# Fitting a minibinder to a bacterial ester cyclase

The starting design is a 94-residue minibinder that lays its third helix across the strands of its target, an ester cyclase from Chryseobacterium viscerum (possibly just one domain of it).

Target sequence: MMRRGFPHIEWSNEEMITENDKVAVRFTMKGTHKGTFFGVPATGKPIAVSAMNFYRFYENKIIEEVGQPDLLGLLTQIGAVPAI

Starting design: MIIEVKLIIPSDLGGDPEEAERYVTAEDFLDFLRSSDTLSEDLRDVEATASREGDDTEITLTFDVDEELSDAELRARIIEVLQALRFFVRYFLS

Here is the predicted structure of the unmutated complex.
Amino acid sequence: MMRRGFPHIEWSNEEMITENDKVAVRFTMKGTHKGTFFGVPATGKPIAVSAMNFYRFYENKIIEEVGQPDLLGLLTQIGAVPAI
Amino acid sequence: MIIEVKLIIPSDLGGDPEEAERYVTAEDFLDFLRSSDTLSEDLRDVEATASREGDDTEITLTFDVDEELSDAELRARIIEVLQALRFFVRYFLS
């Protein structure tokens, strides 16, 4: 559960690109690895993980959303996988 | 102007639908929003409701924004609200 590992996660939108009914967003999630996450005990390490999402609008409503956080980057930062 | 953002939480997101409903209420989400710096300060009259839609839960959030916002600025505000909803749901319910 993400909350146990990162109880005070924050995010910020770095860039938004708009074209007609579409918006692409690049954002960063930040936190501190304070508990077990994906089987990795707390390391106390700070993390900054990028994500990119795509949104499609119809009027003022989002009708499509695609994207995921960079889980590999997160696991690398907490030492669960080797850095490249 | 009044803007409405909706999010459908699938019944299998946290496993048990009844347990998911217990953990996702409008007041829980509003408390989350008020305790964080995740939304722009120019969002006014933030309201939220949660309802059952078959096996799914629908969270509806409404807020008032400055009518002078451009389309891009309005869309950015809507995305910010959706991000907050998804973050709350994904990280607090699973």
């Amino acid at each position: 559960m993400m909350r146990r590992g990162f109880p005070h996660i924050e995010w910020s939108n770095e860039e938004m690109i708009t074209e007609n009914d579409k918006v692409a967003v690049r954002f960063t999630m930040k936190g501190t690895h304070k508990g077990t996450f994906f089987g990795v005990p707390a390391t106390g390490k700070p993390i900054a993980v990028s994500a990119m999402n795509f949104y499609r609008f119809y009027e003022n409503k989002i009708i499509e959303e695609v994207g995921q956080p960079d889980l590999l980057g997160l696991l690398t930062q907490i030492g669960a996988v080797p850095a490249i | 102007m009044i803007i409405e953002v909706k999010l459908i939480i699938p019944s299998d997101l946290g496993g048990d639908p009844e347990e998911a409903e217990r953990y996702v209420t409008a007041e829980d989400f509003l408390d989350f929003l008020r305790s964080s710096d995740t939304l722009s300060e120019d969002l006014r009259d933030v309201e939220a409701t949660a309802s059952r839609e078959g096996d799914d839960t629908e969270i509806t959030l409404t807020f008032d924004v400055d009518e002078e916002l451009s389309d891009a600025e309005l869309r950015a505000r809507i995305i910010e609200v959706l991000q907050a909803l998804r973050f709350f749901v994904r990280y607090f319910l699973s």

The binder's Ile78, Ile79 and Leu82 cover a hydrophobic patch that includes the target's Met16, Val23, Tyr55, Phe57 and Ile62. Further along, the binder's Gln83 and Phe87 meet the target's Trp11.

All structures and binding changes here come from a prediction model, not from measurements. Each mutant is compared with the template, the best design so far. Mutations are always in the binder.

## Along helix 3

Do threonine 25 to glutamate, leucine 82 to isoleucine, glutamine 83 to glutamate and serine 94 to proline leave predicted binding unchanged?

Result: No, predicted binding goes down, and the model cannot place the mutant reliably. In the template, Gln83 hydrogen-bonds to the target's Trp11 and Asn13. Glutamate lacks the amide's donor group, a possible cost, though any of the four mutations could contribute.

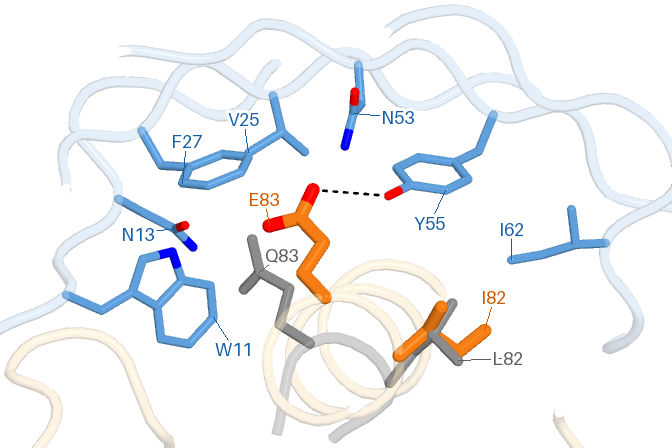
Glutamine 83 to glutamate and leucine 82 to isoleucine near the target's Trp11, Asn13 and Tyr55, with old side chains gray, new ones orange and target residues blue. Throughout, dashed lines are the polar contacts of just the one model drawn; the text follows the consensus of the predictions, so the two can differ.

Do arginine 75 to methionine and tyrosine 91 to glutamate improve or worsen modelled binding?

Result: They are predicted to worsen it. Arg75 hydrogen-bonds to the backbone of the target's Asn20, while Tyr91 rests against the target's Met2. With no trustworthy arrangement for the mutant, neither mutation can be singled out.

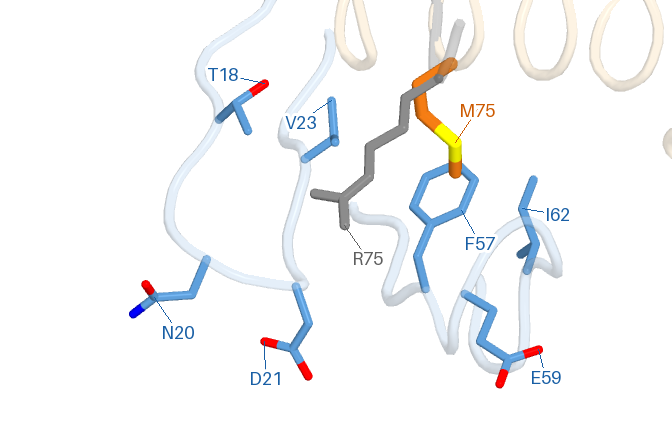
Arginine 75 to methionine, overlaid on the template's pose, near the target's Asn20 and Phe57.

Are threonine 38 to phenylalanine, leucine 74 to glycine, glutamine 83 to arginine and arginine 86 to lysine likely to hurt the interaction?

Result: Yes, they likely hurt it, and the modelled placement is uncertain. Thr38 and Gln83 both touch the target's Trp11, where larger replacements may not fit. Lysine keeps the charge Arg86 uses to pair with the target's Glu65, but glycine could weaken the helix.

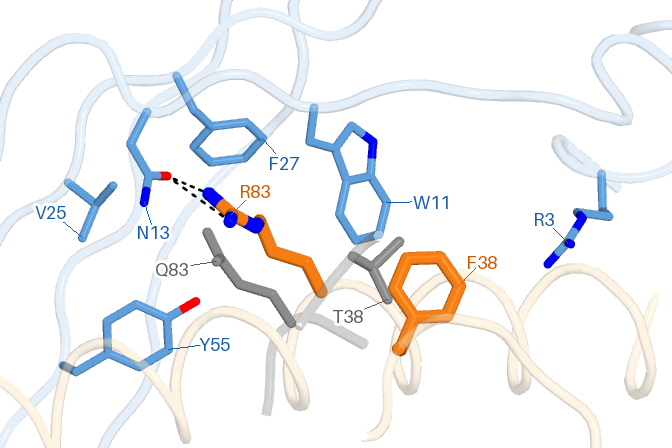
Glutamine 83 to arginine and threonine 38 to phenylalanine around the target's Trp11 and Asn13.

Is the mutant with leucine 74 to asparagine and arginine 75 to isoleucine worth pursuing?

Result: No, it is expected to bind worse. Leu74 only grazes the target's Asn60, and isoleucine cannot make Arg75's side-chain hydrogen bond. No dependable pose emerges, so the cause stays open.

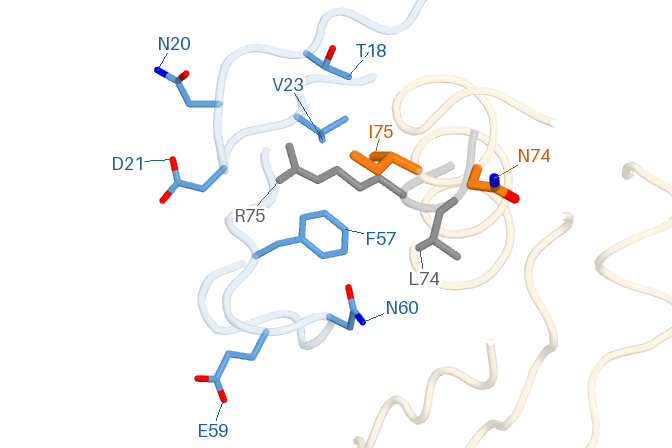
Arginine 75 to isoleucine and leucine 74 to asparagine near the target's Asn20, Phe57 and Asn60.

## The hydrophobic patch and its borders

Do arginine 44 to histidine and isoleucine 79 to valine sacrifice computed binding strength?

Result: No, predicted strength improves, and this mutant becomes the template. Position 44 has no lasting target contact either way. Val79, one carbon smaller, gives up the target's Val25 but keeps Met16, Val23, Tyr55 and Phe57, while the binder's Leu74 settles against the target's Asn60. The smaller side chain may seat the helix better, though it is not tested alone.

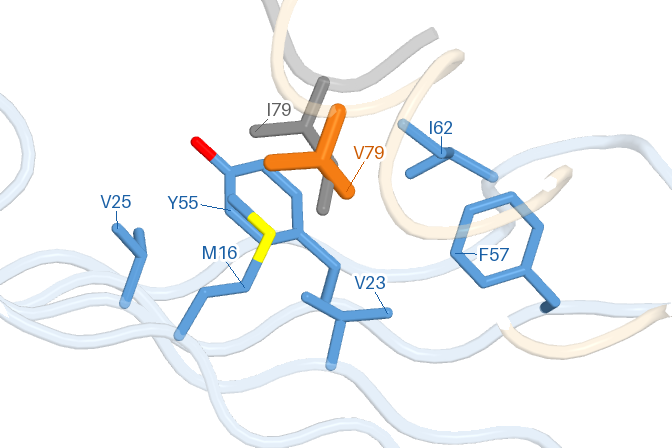
Isoleucine 79 to valine among the target's Met16, Val23, Val25, Tyr55 and Phe57.

Is the target predicted to be bound less tightly after leucine 74 to histidine, arginine 75 to valine, glutamine 83 to tryptophan and serine 94 to tryptophan?

Result: Yes, far less tightly in the prediction, which finds no convincing pose. Valine cannot reproduce Arg75's hydrogen bonds to the target's Asn20 and Glu59. A tryptophan at 83 might also crowd the space where glutamine meets the target's Trp11 and Asn13.

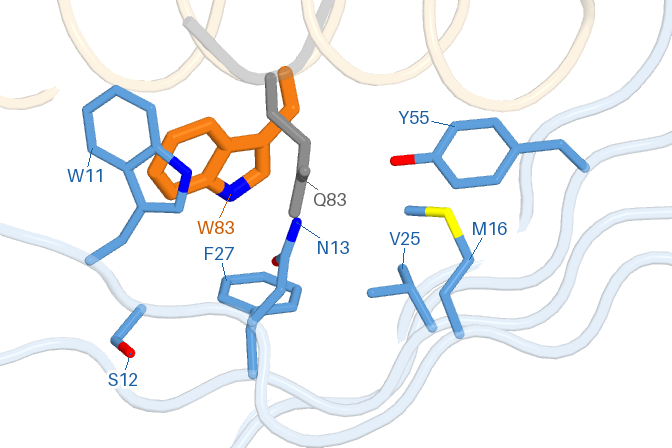
Glutamine 83 to tryptophan, overlaid on the template's pose, beside the target's Trp11 and Asn13.

Is binding expected to stay the same with leucine 74 to threonine, leucine 82 to isoleucine, alanine 84 to serine and arginine 86 to glutamine?

Result: No, predicted binding drops sharply. Gln86 hydrogen-bonds to the target's Tyr55 and Glu65, but being neutral it forfeits the salt bridge to Glu65. Thr74 and Ser84 loosen their hold on the target's Asn60 and Trp11 respectively, while Ile82 still meets Ile62. The new hydrogen bonds seem not to repay these losses.

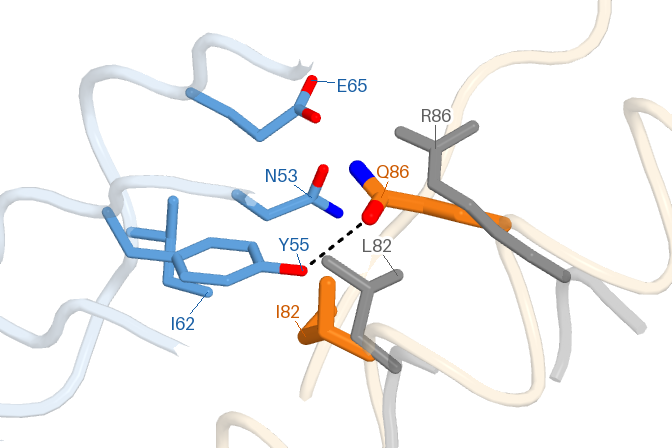
Arginine 86 to glutamine and leucine 82 to isoleucine near the target's Tyr55, Ile62 and Glu65.

## Helix 2 and the first turns of helix 3

Does serine 36 to lysine improve or worsen computed binding?

Result: It improves predicted binding, and Lys36 joins the template. Serine makes no regular contact with the target, whereas the long, positive lysine reaches from helix 2 to the target's Glu10. The gain belongs to this single mutation, probably through that salt bridge.

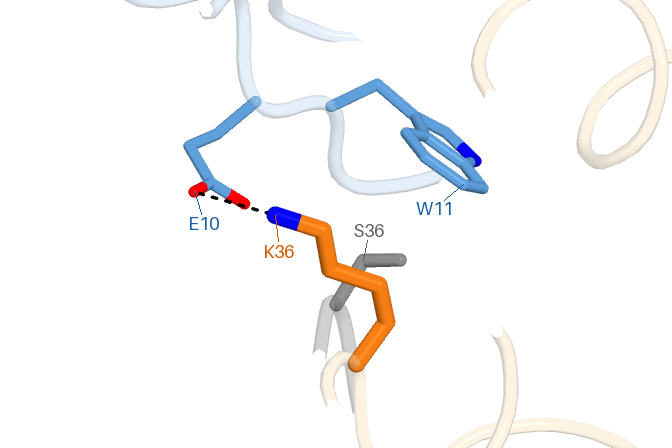
Serine 36 to lysine beside the target's Glu10 and Trp11.

Are valine 79 to isoleucine and glutamate 80 to serine likely to harm the interaction?

Result: Yes, the model expects considerable harm. Restoring Ile79 regains the target's Val25 but loses Met16, and the short Ser80 also drops glutamate's contact with Met16. The binder's Glu4 loses its salt bridge to the target's Lys61 too. This fits a preference for valine at 79, although Ser80 may share the blame.

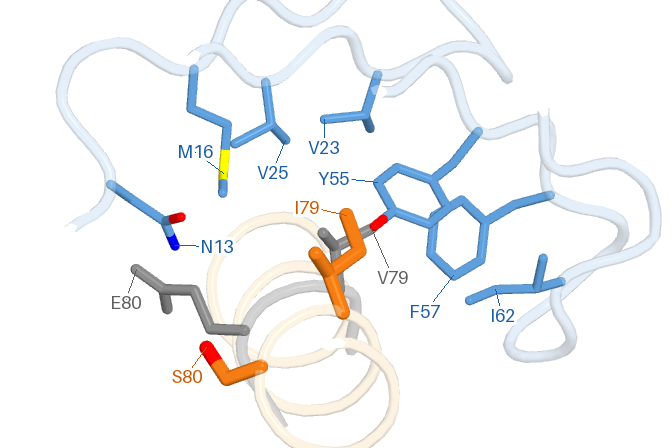
Valine 79 to isoleucine and glutamate 80 to serine near the target's Met16, Val23 and Val25.

Is it worth pursuing leucine 74 to arginine, arginine 75 to methionine, alanine 76 to isoleucine and arginine 90 to aspartate?

Result: Yes, this mutant is predicted to bind better, and all four mutations enter the template. Arg74 adds a hydrogen bond to the target's Asn60. Flexible Met75 trades hydrogen bonding for packing against the target's Thr18, Asp21, Val23 and Phe57, and Ile76 covers Met16 and Thr18, which alanine only brushed.

Asp90 stays against the target's Arg3, perhaps relieving repulsion between two arginines. Met75 also appeared in an earlier mutant that fared worse, so its setting seems to matter.

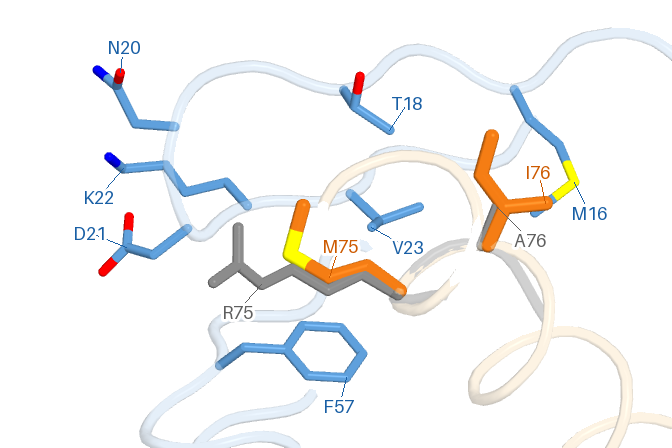
Arginine 75 to methionine and alanine 76 to isoleucine by the target's Met16, Thr18, Val23 and Phe57.

## The loop at position 13 and the central contacts

Do leucine 13 to isoleucine and valine 79 to serine cost modelled binding strength?

Result: Yes, a great deal of predicted strength is lost. Leu13 touches the target's Met1 and makes a backbone hydrogen bond to Arg3, but Ile13 keeps neither. Small, polar Ser79 retains only the target's Tyr55, probably leaving the hydrophobic patch poorly filled.

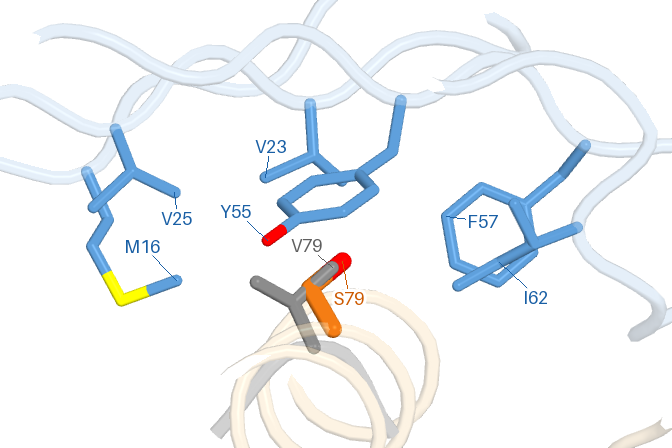
Valine 79 to serine facing the target's Met16, Val23, Tyr55 and Phe57.

Is the target expected to be held less tightly after leucine 13 to asparagine and alanine 84 to glutamate?

Result: Yes, the modelled hold is weaker. Asn13 in the binder just skims the target's Arg3 and Arg4. Glu84 largely loses alanine's contact with the target's Trp11, whose ring may suit a small nonpolar neighbor better. Helix 2 also loses its links to the target's Trp11 and Glu10.

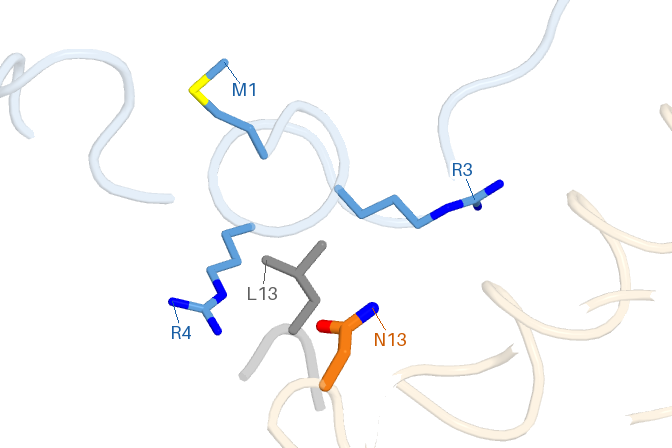
Leucine 13 to asparagine near the target's Met1, Arg3 and Arg4.

Do phenylalanine 32 to isoleucine, arginine 74 to lysine, isoleucine 76 to threonine and leucine 82 to isoleucine leave predicted binding as it is?

Result: No, computed binding falls steeply. Ile32 no longer reaches the target's Trp11, Lys74 lets go of Asn60, and Thr76 keeps Met16 but not Thr18. Ile82 still touches the target's Ile62. Several losses probably add up, and positive charge alone appears insufficient to hold the contact at 74.

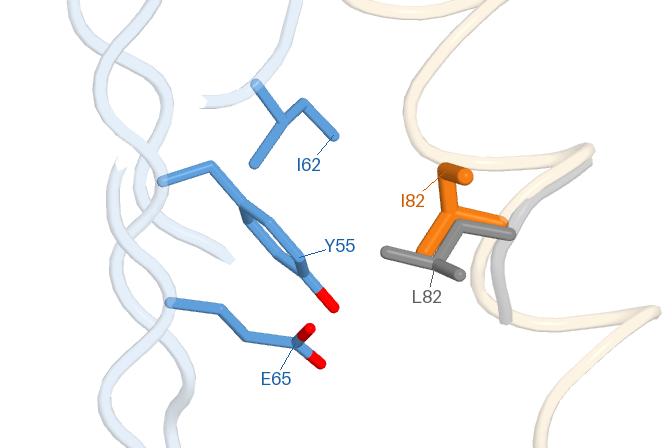
Leucine 82 to isoleucine near the target's Tyr55, Ile62 and Glu65.

## Aromatic contacts and the Asn60 edge

Do phenylalanine 32 to tyrosine and tyrosine 91 to arginine help or hinder modelled binding?

Result: Neither; the prediction looks neutral, so the template stays. Tyr32 swaps packing on the target's Trp11 for a hydrogen bond to it, and Arg91 lies against the target's His8 as tyrosine did. Keeping both partners may explain the tolerance.

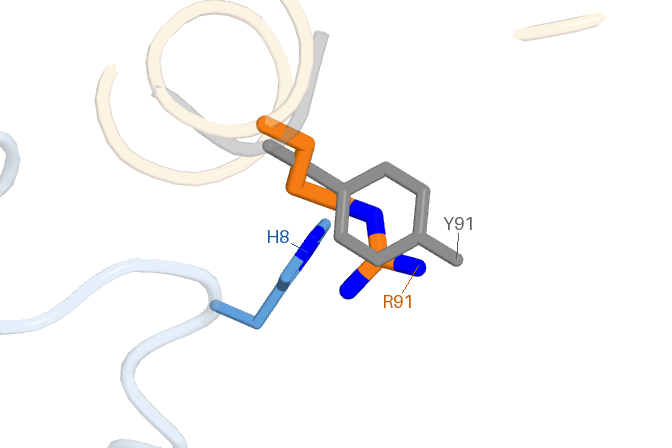
Tyrosine 91 to arginine beside the target's His8.

Should methionine 75 to tryptophan and phenylalanine 87 to tyrosine be expected to hurt the interaction?

Result: Yes, they likely do. Trp75 gains the target's Asn20 and a hydrogen bond to Asn60 but leaves Thr18 and Val23. Tyr87 keeps the target's Ile9 and Trp11 but loses Met29. Both larger side chains seem to give up useful nonpolar packing.

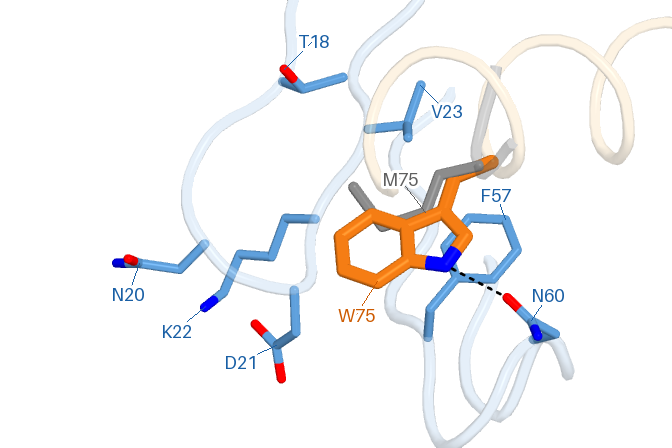
Methionine 75 to tryptophan near the target's Thr18, Asn20, Val23 and Asn60.

Is the mutant with methionine 1 to leucine, glutamate 4 to arginine, leucine 13 to isoleucine and isoleucine 78 to serine worth taking further?

Result: No, it is predicted to bind much worse. The binder's Arg4 puts a positive charge near the target's Lys61, ending the salt bridge. Ser78 keeps the target's Phe57 but loses Asn60 and Ile62, and the binder's Ile3 and Arg74 leave Asn60 too, suggesting this whole edge loosens. Ile13 again has little contact, and Leu1 has none that lasts.

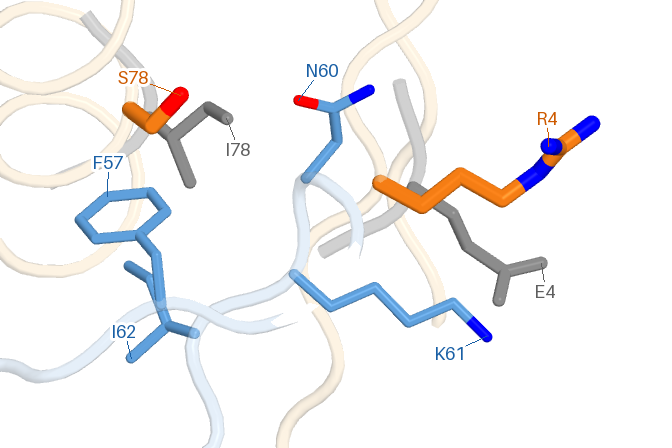
Isoleucine 78 to serine and glutamate 4 to arginine near the target's Phe57, Asn60, Lys61 and Ile62.

## What this target wants

The best design is the last template, carrying Lys36, His44, Arg74, Met75, Ile76, Val79 and Asp90. It is predicted to bind far better than the start, with a confidently modelled interface.

Final design: MIIEVKLIIPSDLGGDPEEAERYVTAEDFLDFLRSKDTLSEDLHDVEATASREGDDTEITLTFDVDEELSDAERMIRIVEVLQALRFFVDYFLS

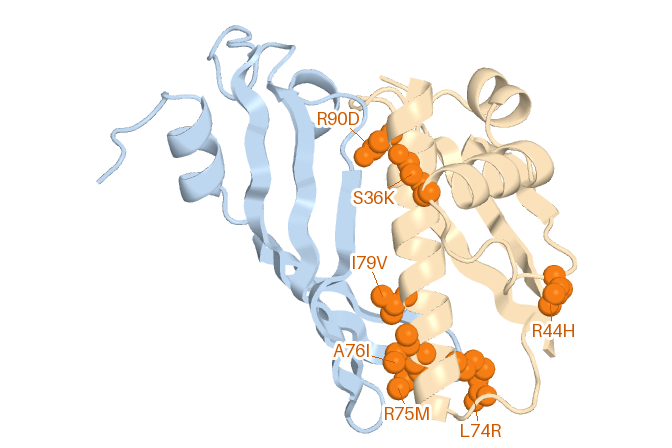
The final complex, with the target pale blue, the binder pale orange and side chains that differ from the start as orange spheres.

The predictions favor well-fitted nonpolar side chains on helix 3. The binder's Met75, Ile76, Ile78, Val79 and Leu82 cover the target's surface from Met16 and Thr18 across to Phe57 and Ile62. Around the target's Trp11, they favor the amide of Gln83, a small Ala84, Phe87 and an aromatic ring at 32.

At the edges, the favored design pairs its Glu4, Lys36 and Arg86 with the target's Lys61, Glu10 and Glu65 respectively. Its Arg74 hydrogen-bonds to the target's Asn60, and its Leu13 and Asp90 sit by the target's Arg3.

The predictions discourage serine at 78 or 79, tryptophan at 75, isoleucine at 82, replacing Leu13 or Gln83, and breaking the salt bridges. Only Lys36 is tested alone, so the other preferences are inferred from mutations made together.